The target is a cytidine deaminase from an unclassified member of the Halobacteriales: MSELLEEARAAVDAAYAPYSEYGVGAALRTADGTVYTGCNIENANFSNSLHAEEVALGTAVRDGHREFDRVAVSSAERDGVTPCGMCRQSLAEFCEESFLVVCEGEDGPVEYELGELLPETISREMVER

The starting binder is a nanobody, numbered sequentially along its chain: QVQLQESGGGLVQPGGSLRLSCAASGLTYSRYVMSWYRQAPGKERELVATTSTSGDYTQYADSVKGRFTISRDNAKNTVSLQMNSLKPEDTAVYYCNLIEYEYPDYDEYWGQGTQVTVSS

Predicted structure:
């Protein structure tokens, strides 16, 4: 049982999702073991909504963290939601392919490596000369 | 492909009432948000009212609170806007809006619009 997934589940309760009525929570663990949580924050203009994973990442980065080992994501429906492509790319800026993503599964938590979720990402090696 | 059909617009005297309706077809997902917007000549399109996926949460522009009521019937995939105590400044083209939601992605659809004119 992933303790981090329980933190993500608890973060769902803080979601501001009055329009879709679909709350999402995330819990991001830094390399030194500090946990930051986030929840989605909807806007009537949905393109301005903030994703749970990015709220957690932004909070951690604001506090000075740059290295992370895993993230857990859950929803009000416990439905196996995974980070979107944009959230995966934001995580890839700081995290190696071995970074773990923990999600809900039918028979308990399911773990993915970030690299298996992002087969075509822009890396620092691709943009550096 | 989602299509939206508005109805119920027309000409009405100040203080009168109209009921707009919008029927949605071609939905792929069961979770969607429906709203009414309006655009008066020379003005930007503005949100009038929105209702959540279940219909349990509603939000209104300050200019219409207490006069307009949004409601939805999910069995028929329709949203309605009851407009009471109409004023000349309510004159606009009213648009039905639907956001079909699958976190974190969404698809947005608009109706063609229906004219509401409040004039003596």
């Amino acid at each position: 049982m992933s303790e981090l997934l329980e933190e993500a589940r608890a973060a769902v309760d803080a979601a501001y999702a009055p329009y879709s009525e679909y709350g999402v929570g995330a819990a991001l663990r830094t390399a030194d073991g500090t946990v930051y949580t986030g929840c989605n924050i909807e806007n009537a203009n949905f393109s301005n909504s903030l994703h749970a994973e990015e709220v957690a990442l932004g909070t951690a980065v604001r506090d000075g963290h740059r290295e992370f080992d895993r993230v857990a994501v859950s929803s009000a429906e416990r439905d196996g939601v995974t980070p979107c492509g944009m959230c995966r790319q934001s995580l890839a800026e700081f995290c190696e392919e071995s970074f773990l993503v923990v999600c809900e599964g039918e028979d308990g938590p399911v773990e993915y490596e970030l690299g298996e979720l992002l087969p075509e990402t822009i890396s620092r090696e691709m943009v550096e000369r | 492909q989602v299509q939206l059909q508005e109805s119920g617009g027309g000409l009405v005297q100040p203080g009168g009432s109209l009921r707009l309706s919008c029927a949605a077809s071609g939905l792929t997902y069961s979770r969607y948000v429906m709203s009414w917007y309006r655009q008066a000549p020379g003005k930007e399109r503005e949100l009038v009212a929105t209702t959540s996926t279940s219909g349990d949460y509603t939000q209104y522009a300050d200019s219409v609170k207490g006069r307009f009521t949004i409601s939805r019937d999910n069995a028929k995939n329709t949203v309605s806007l009851q407009m009471n105590s109409l004023k000349p400044e309510d004159t606009a083209v009213y648009y039905c809006n639907l956001i079909e939601y699958e976190y974190p992605d969404y698809d947005e659809y608009w109706g063609q619009g229906t004219q509401v004119t409040v004039s003596s």

Every structure and every binding outcome described here is a computer prediction, not a laboratory measurement.

The first design makes two substitutions in the starting nanobody, V33→P in CDR1 and S52→V in CDR2. It is predicted to be deleterious, so the starting nanobody remains the best design so far. There, V33 packs against the target's Y19, while S52 touches Y19 and E21 and hydrogen-bonds to E21. The model finds no reliable pose for the variant, so its new contacts are unknown. One likely problem is that valine's side chain cannot hydrogen-bond to E21.

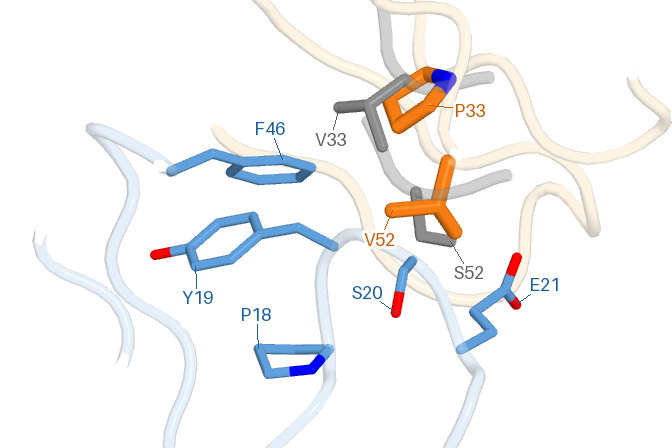
V33→P and S52→V, with the old side chains in gray, the new ones in orange and target residues including Y19 and E21 in blue. These views use one predicted model apiece and draw its polar contacts as dashes; a bond that most other predictions lack is treated as absent in the text.

The second design combines V33→L in CDR1 with Y106→F in CDR3. It is expected to be a weaker binder than the best design so far, which stays in place. Y106 lies against the target's F46 and S47, and its side chain hydrogen-bonds to the backbone of S47. No trustworthy pose emerges for the variant, but phenylalanine lacks the hydroxyl needed for that bond, which may contribute to the loss.

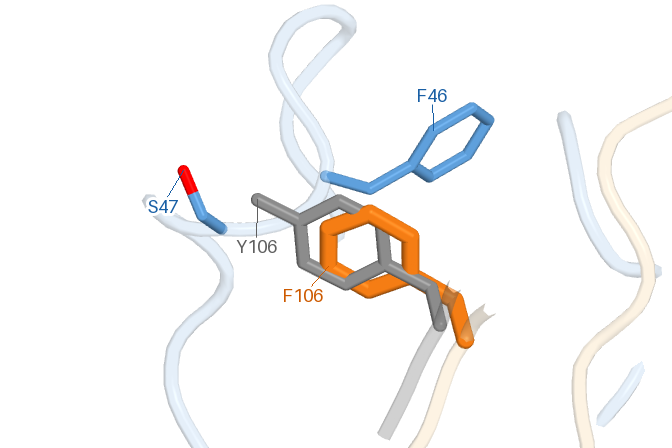
Y106→F beside the target's F46 and S47.

Next come V33→A in CDR1 and I99→P in CDR3. Together they are predicted to destabilize the complex, and neither is kept. In the best design so far, V33 rests on the target's Y19 and I99 on its F46. The variant's contacts cannot be read with confidence. Alanine is smaller than valine, so it probably covers less of Y19, though the pair leaves each substitution's share unresolved.

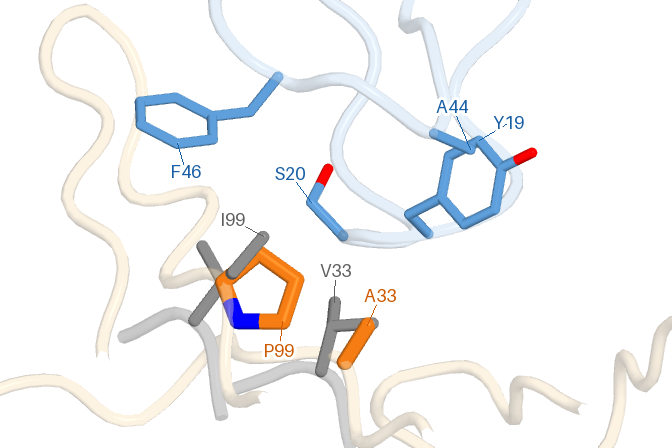
V33→A and I99→P near target residues Y19 and F46.

The fourth design carries V33→K in CDR1 and T53→I in CDR2. The prediction is again a weaker binder, and the best design so far is unchanged. T53 pairs backbone to backbone with the target's Y19, and its side chain hydrogen-bonds to the backbone of S20. The new pose is too uncertain to compare. Isoleucine cannot replace the side-chain bond, a plausible part of the cost; lysine also puts a charge where V33 had met Y19.

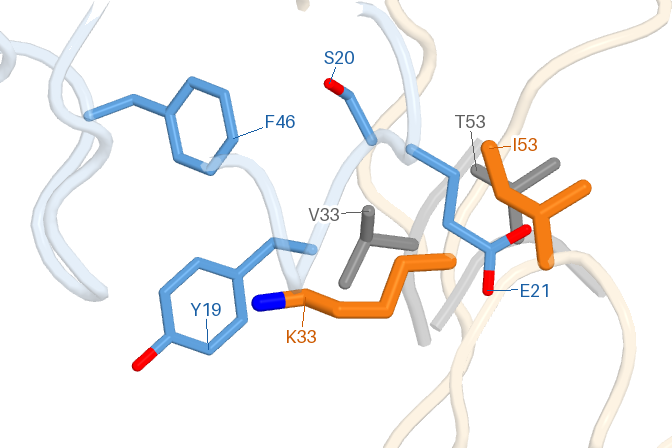
V33→K and T53→I near target residues Y19 and S20.

In the fifth design, S52→I in CDR2 is paired with Y106→N in CDR3. The pair is predicted to be deleterious and is set aside. S52 had bonded to the target's E21, and Y106 had covered F46 and S47. How the new residues sit is unclear. Asparagine has no aromatic ring to lay against F46, which may matter, but isoleucine's loss of hydrogen-bonding ability could matter as well.

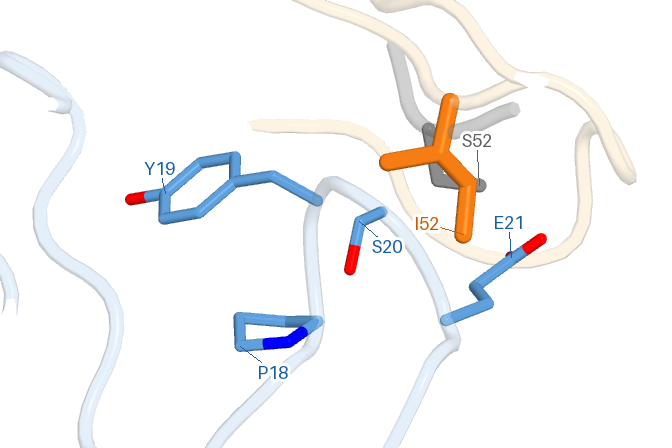
S52→I, laid onto the earlier design's pose, near target residues Y19 and E21.

The sixth design changes two neighbors in CDR2, S52→R and T53→N. It is expected to be a weaker binder, so the best design so far stands. Arginine's positive charge might seem suited to the target's E21, and asparagine remains polar like threonine. With no dependable pose, the contacts don't settle the matter. Arginine's much greater size is one possible reason, since S52 sits close to both Y19 and E21.

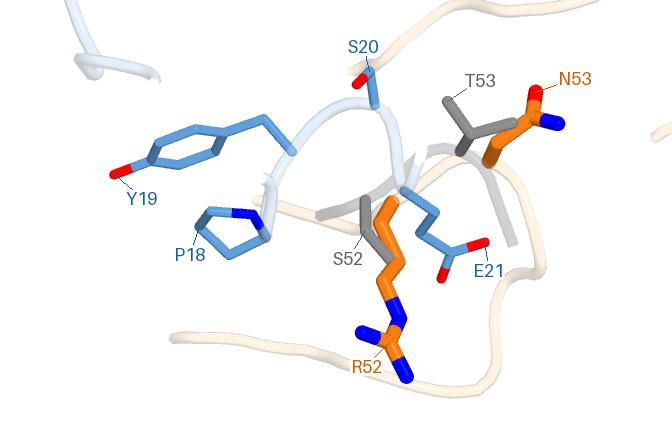
S52→R and T53→N near target residues Y19, S20 and E21.

S54→N in CDR2 and P104→Q in CDR3 make up the seventh design. They are predicted to be neutral, and the best design so far is retained without them. N54 keeps both the backbone and side-chain hydrogen bonds to the target's E21 and now packs against it. P104 had touched H51 and C84; Q104 touches V24 and H51, makes a backbone hydrogen bond to H51, and uses its side chain to bond with E53 and the backbone of A52. Elsewhere, Y101 leaves Y22, Y103 leaves V24 and N40, D105 reaches C84, and D56 comes near the like-charged E21. The gains and losses may roughly cancel.

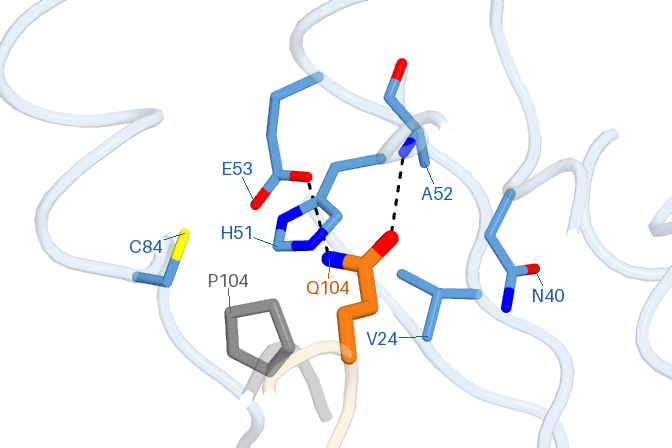
P104→Q near target residues V24, H51, A52 and E53.

The eighth design joins S52→H in CDR2 to Y101→F in CDR3. It is predicted to destabilize the complex, and neither substitution is carried forward. Y101 packs against the target's S20, Y22 and F46, with no hydrogen bond seen. Phenylalanine keeps the aromatic ring, so the larger histidine near Y19 and E21 may be the greater problem. Without a clear pose, that remains a guess.

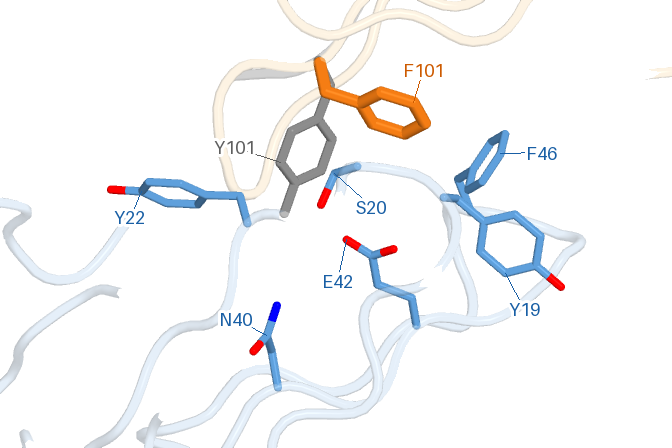
Y101→F near target residues S20, Y22 and F46.

Y57→I in CDR2 and Y101→N in CDR3 are tried together next. This design is expected to be a weaker binder, leaving the best design so far as it was. Y57 covers the target's P18 and Y19, while Y101 lies on S20, Y22 and F46. The variant's arrangement is unresolved. Both substitutions remove an aromatic ring, and asparagine is also small and polar, so lost packing is a reasonable suspicion.

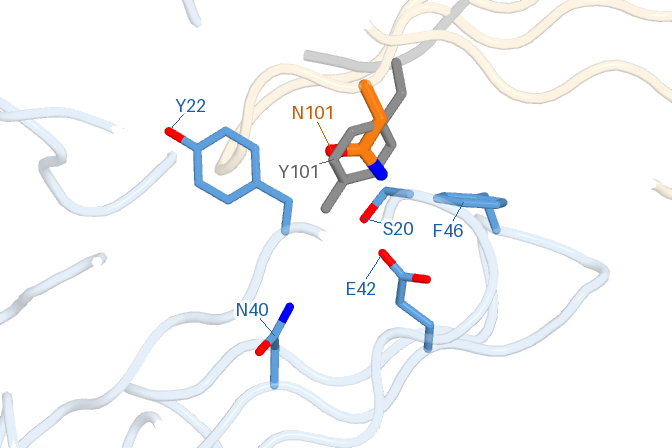
Y101→N near target residues S20, Y22 and F46.

The tenth design has S52→N in CDR2 and I99→V in CDR3. It is predicted to be deleterious, and the best design so far is kept. Valine is only slightly smaller than isoleucine and could still meet the target's F46. Asparagine can hydrogen-bond, as serine does to E21, but it is bulkier, which may disturb the fit. The model offers no firm pose to test this.

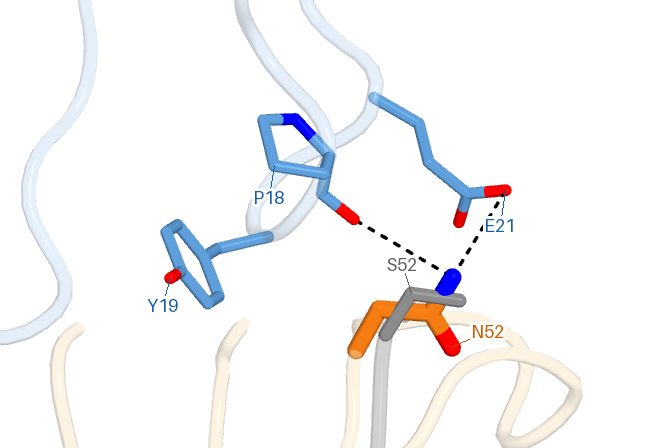
S52→N near target residues Y19 and E21.

Two CDR2 substitutions follow, T50→W and S54→I. The prediction is a destabilized complex, so both are dropped. T50 makes a small contact with the target's Y19, and S54 holds E21 through backbone and side-chain hydrogen bonds. Isoleucine's side chain cannot make such a bond, a likely handicap; tryptophan's bulk could be another. The uncertain pose does not separate them.

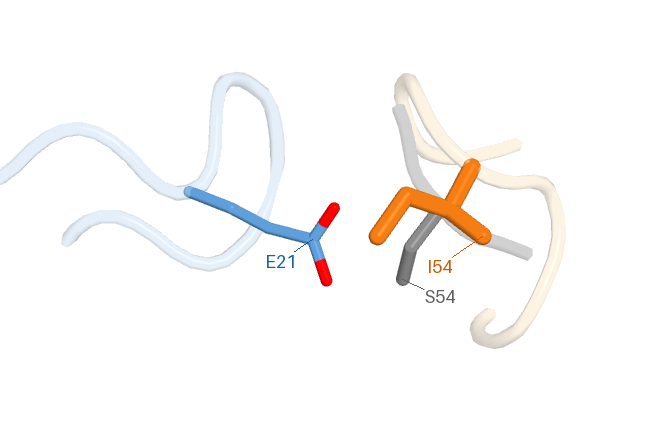
S54→I beside the target's E21.

The twelfth design pairs D56→R in CDR2 with P104→W in CDR3. It is expected to be a weaker binder and does not replace the best design so far. D56 only grazes the target's E21, whose charge arginine would oppose rather than match. P104 sits against H51 and C84, where tryptophan's bulk may be hard to accommodate. No pose is clear enough to confirm it.

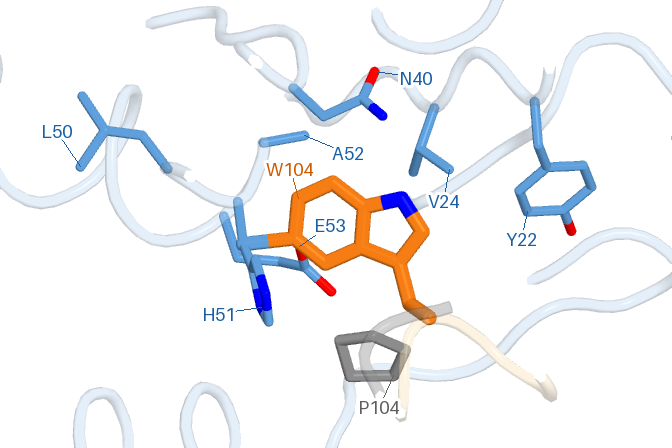
P104→W near target residues V24, H51 and E53.

Y57→F in CDR2 and P104→E in CDR3 form the thirteenth design. It is predicted to be beneficial and becomes the best design so far, with both substitutions carried forward. F57 still packs on the target's P18 and Y19. E104 touches V24 and H51, makes a backbone hydrogen bond to H51, and bonds through its side chain to the backbone of A52, despite lying near the like-charged E53. Y103 gains D79 and D105 gains C84, while R31 loses its bond to S20, Y101 leaves Y22 and Y103 leaves V24. The added polar contacts may help, but Q104 made similar ones in a neutral pair, so they don't fully explain the gain.

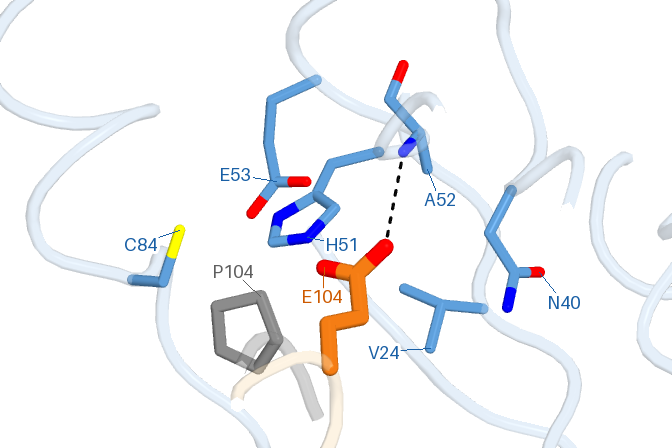
P104→E near target residues V24, H51, A52 and E53.

The next design adds two CDR3 substitutions, Y101→I and E108→Y. It is predicted to stabilize the complex and is the new best design so far. I101 keeps Y101's contacts with the target's S20 and F46. E108 had no steady contact, whereas Y108 packs on S47, perhaps adding useful surface. Elsewhere, R31 packs on S20, Y37 bonds to N45 and L47 meets A44; V33 loses F46, Q59 loses its bond to Y19, and Y103 leaves Y22. The pair shares the credit.

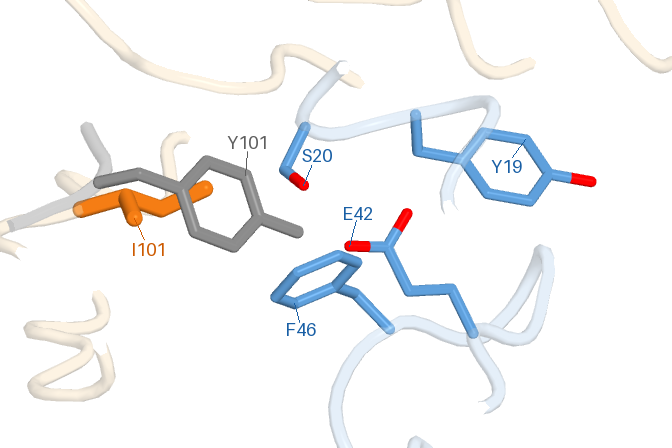
Y101→I near target residues S20 and F46.

I99→V and Y103→R, both in CDR3, come next. This design is expected to be a stronger binder, and it takes over as the best design so far. V99 still packs on the target's F46. Y103 had touched D79 and V81 and bonded to the backbone of D79; R103 keeps all of that, reaches Y22 and forms a salt bridge with D79. That pairing of opposite charges is a likely contributor. R31 regains its bond to the backbone of S20, and E104 gains V81 and a bond to the backbone of C84, while S52 loses its packing on E21 and D105 leaves C84.

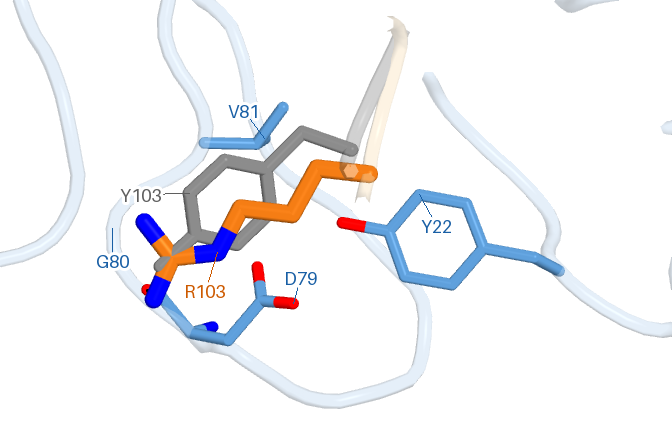
Y103→R near target residues Y22, D79 and V81.

The sixteenth design makes R103→I and Y108→H in CDR3. It is predicted to be deleterious, so R103 and Y108 stay. I103 still packs on the target's Y22 and V81 but loses D79 altogether, both salt bridge and hydrogen bond. H108 continues to touch S47, though Y106 loses its bond to H51. The missing charge pairing probably hurts, but the histidine's effect is not isolated.

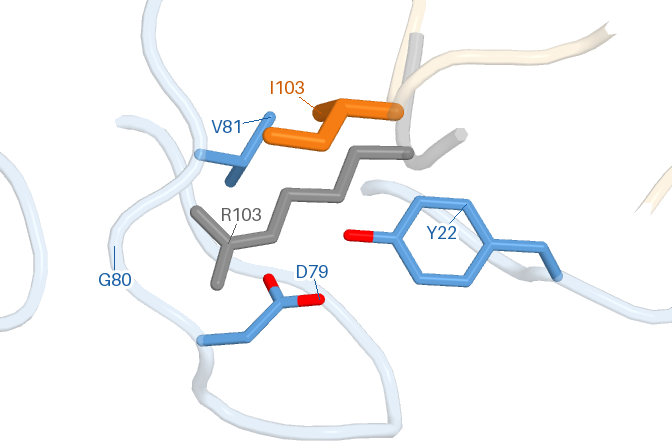
R103→I near target residues Y22, D79 and V81.

The best design overall is the one that introduced I99→V and Y103→R, which also carries Y57→F, P104→E, Y101→I and E108→Y. It is predicted to be a far stronger binder than the starting nanobody, with moderate confidence in its interface: QVQLQESGGGLVQPGGSLRLSCAASGLTYSRYVMSWYRQAPGKERELVATTSTSGDFTQYADSVKGRFTISRDNAKNTVSLQMNSLKPEDTAVYYCNLVEIEREDYDYYWGQGTQVTVSS

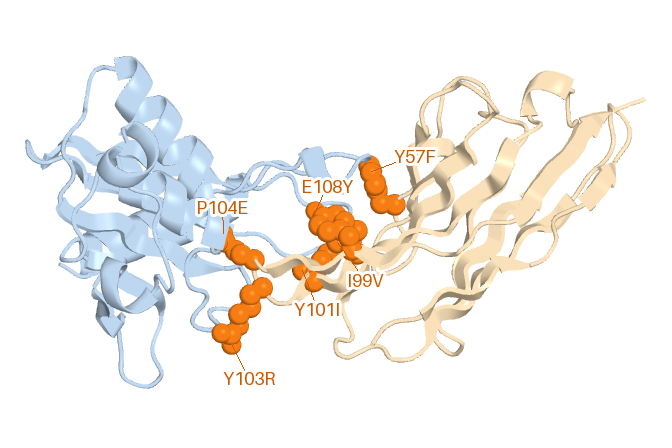
The whole final complex, with the target in pale blue, the binder in pale orange and the side chains that differ from the start as orange spheres.

The predictions favor a binder that meets this target with small, polar CDR2 residues and a CDR3 mixing hydrophobic and charged ones. Near the target's Y19 and E21, keep S52: every replacement tried, whether greasy, charged or polar, came in a weaker pair. S54 suits E21; asparagine looks tolerable there, isoleucine doubtful. T53 is best left alone, as is T50, where tryptophan fared poorly in a pair. V33 should stay too, since proline, leucine, alanine and lysine all appeared in losing pairs. An aromatic at 57 fits P18 and Y19.

In CDR3, a modest hydrophobic side chain at 99 and 101 suits F46, and Y106 seems worth preserving. Position 103 favors arginine, which can pair with D79. Position 104 favors glutamate, with glutamine acceptable and bulky tryptophan suspect. Tyrosine at 108 adds contact with S47. R31, never varied, forms a predicted salt bridge with E77 and is sensibly kept. Avoid removing hydrogen-bonding groups near E21, crowding position 52, or giving up the positive charge facing D79. Because substitutions were made in pairs, these single-position lessons remain tentative.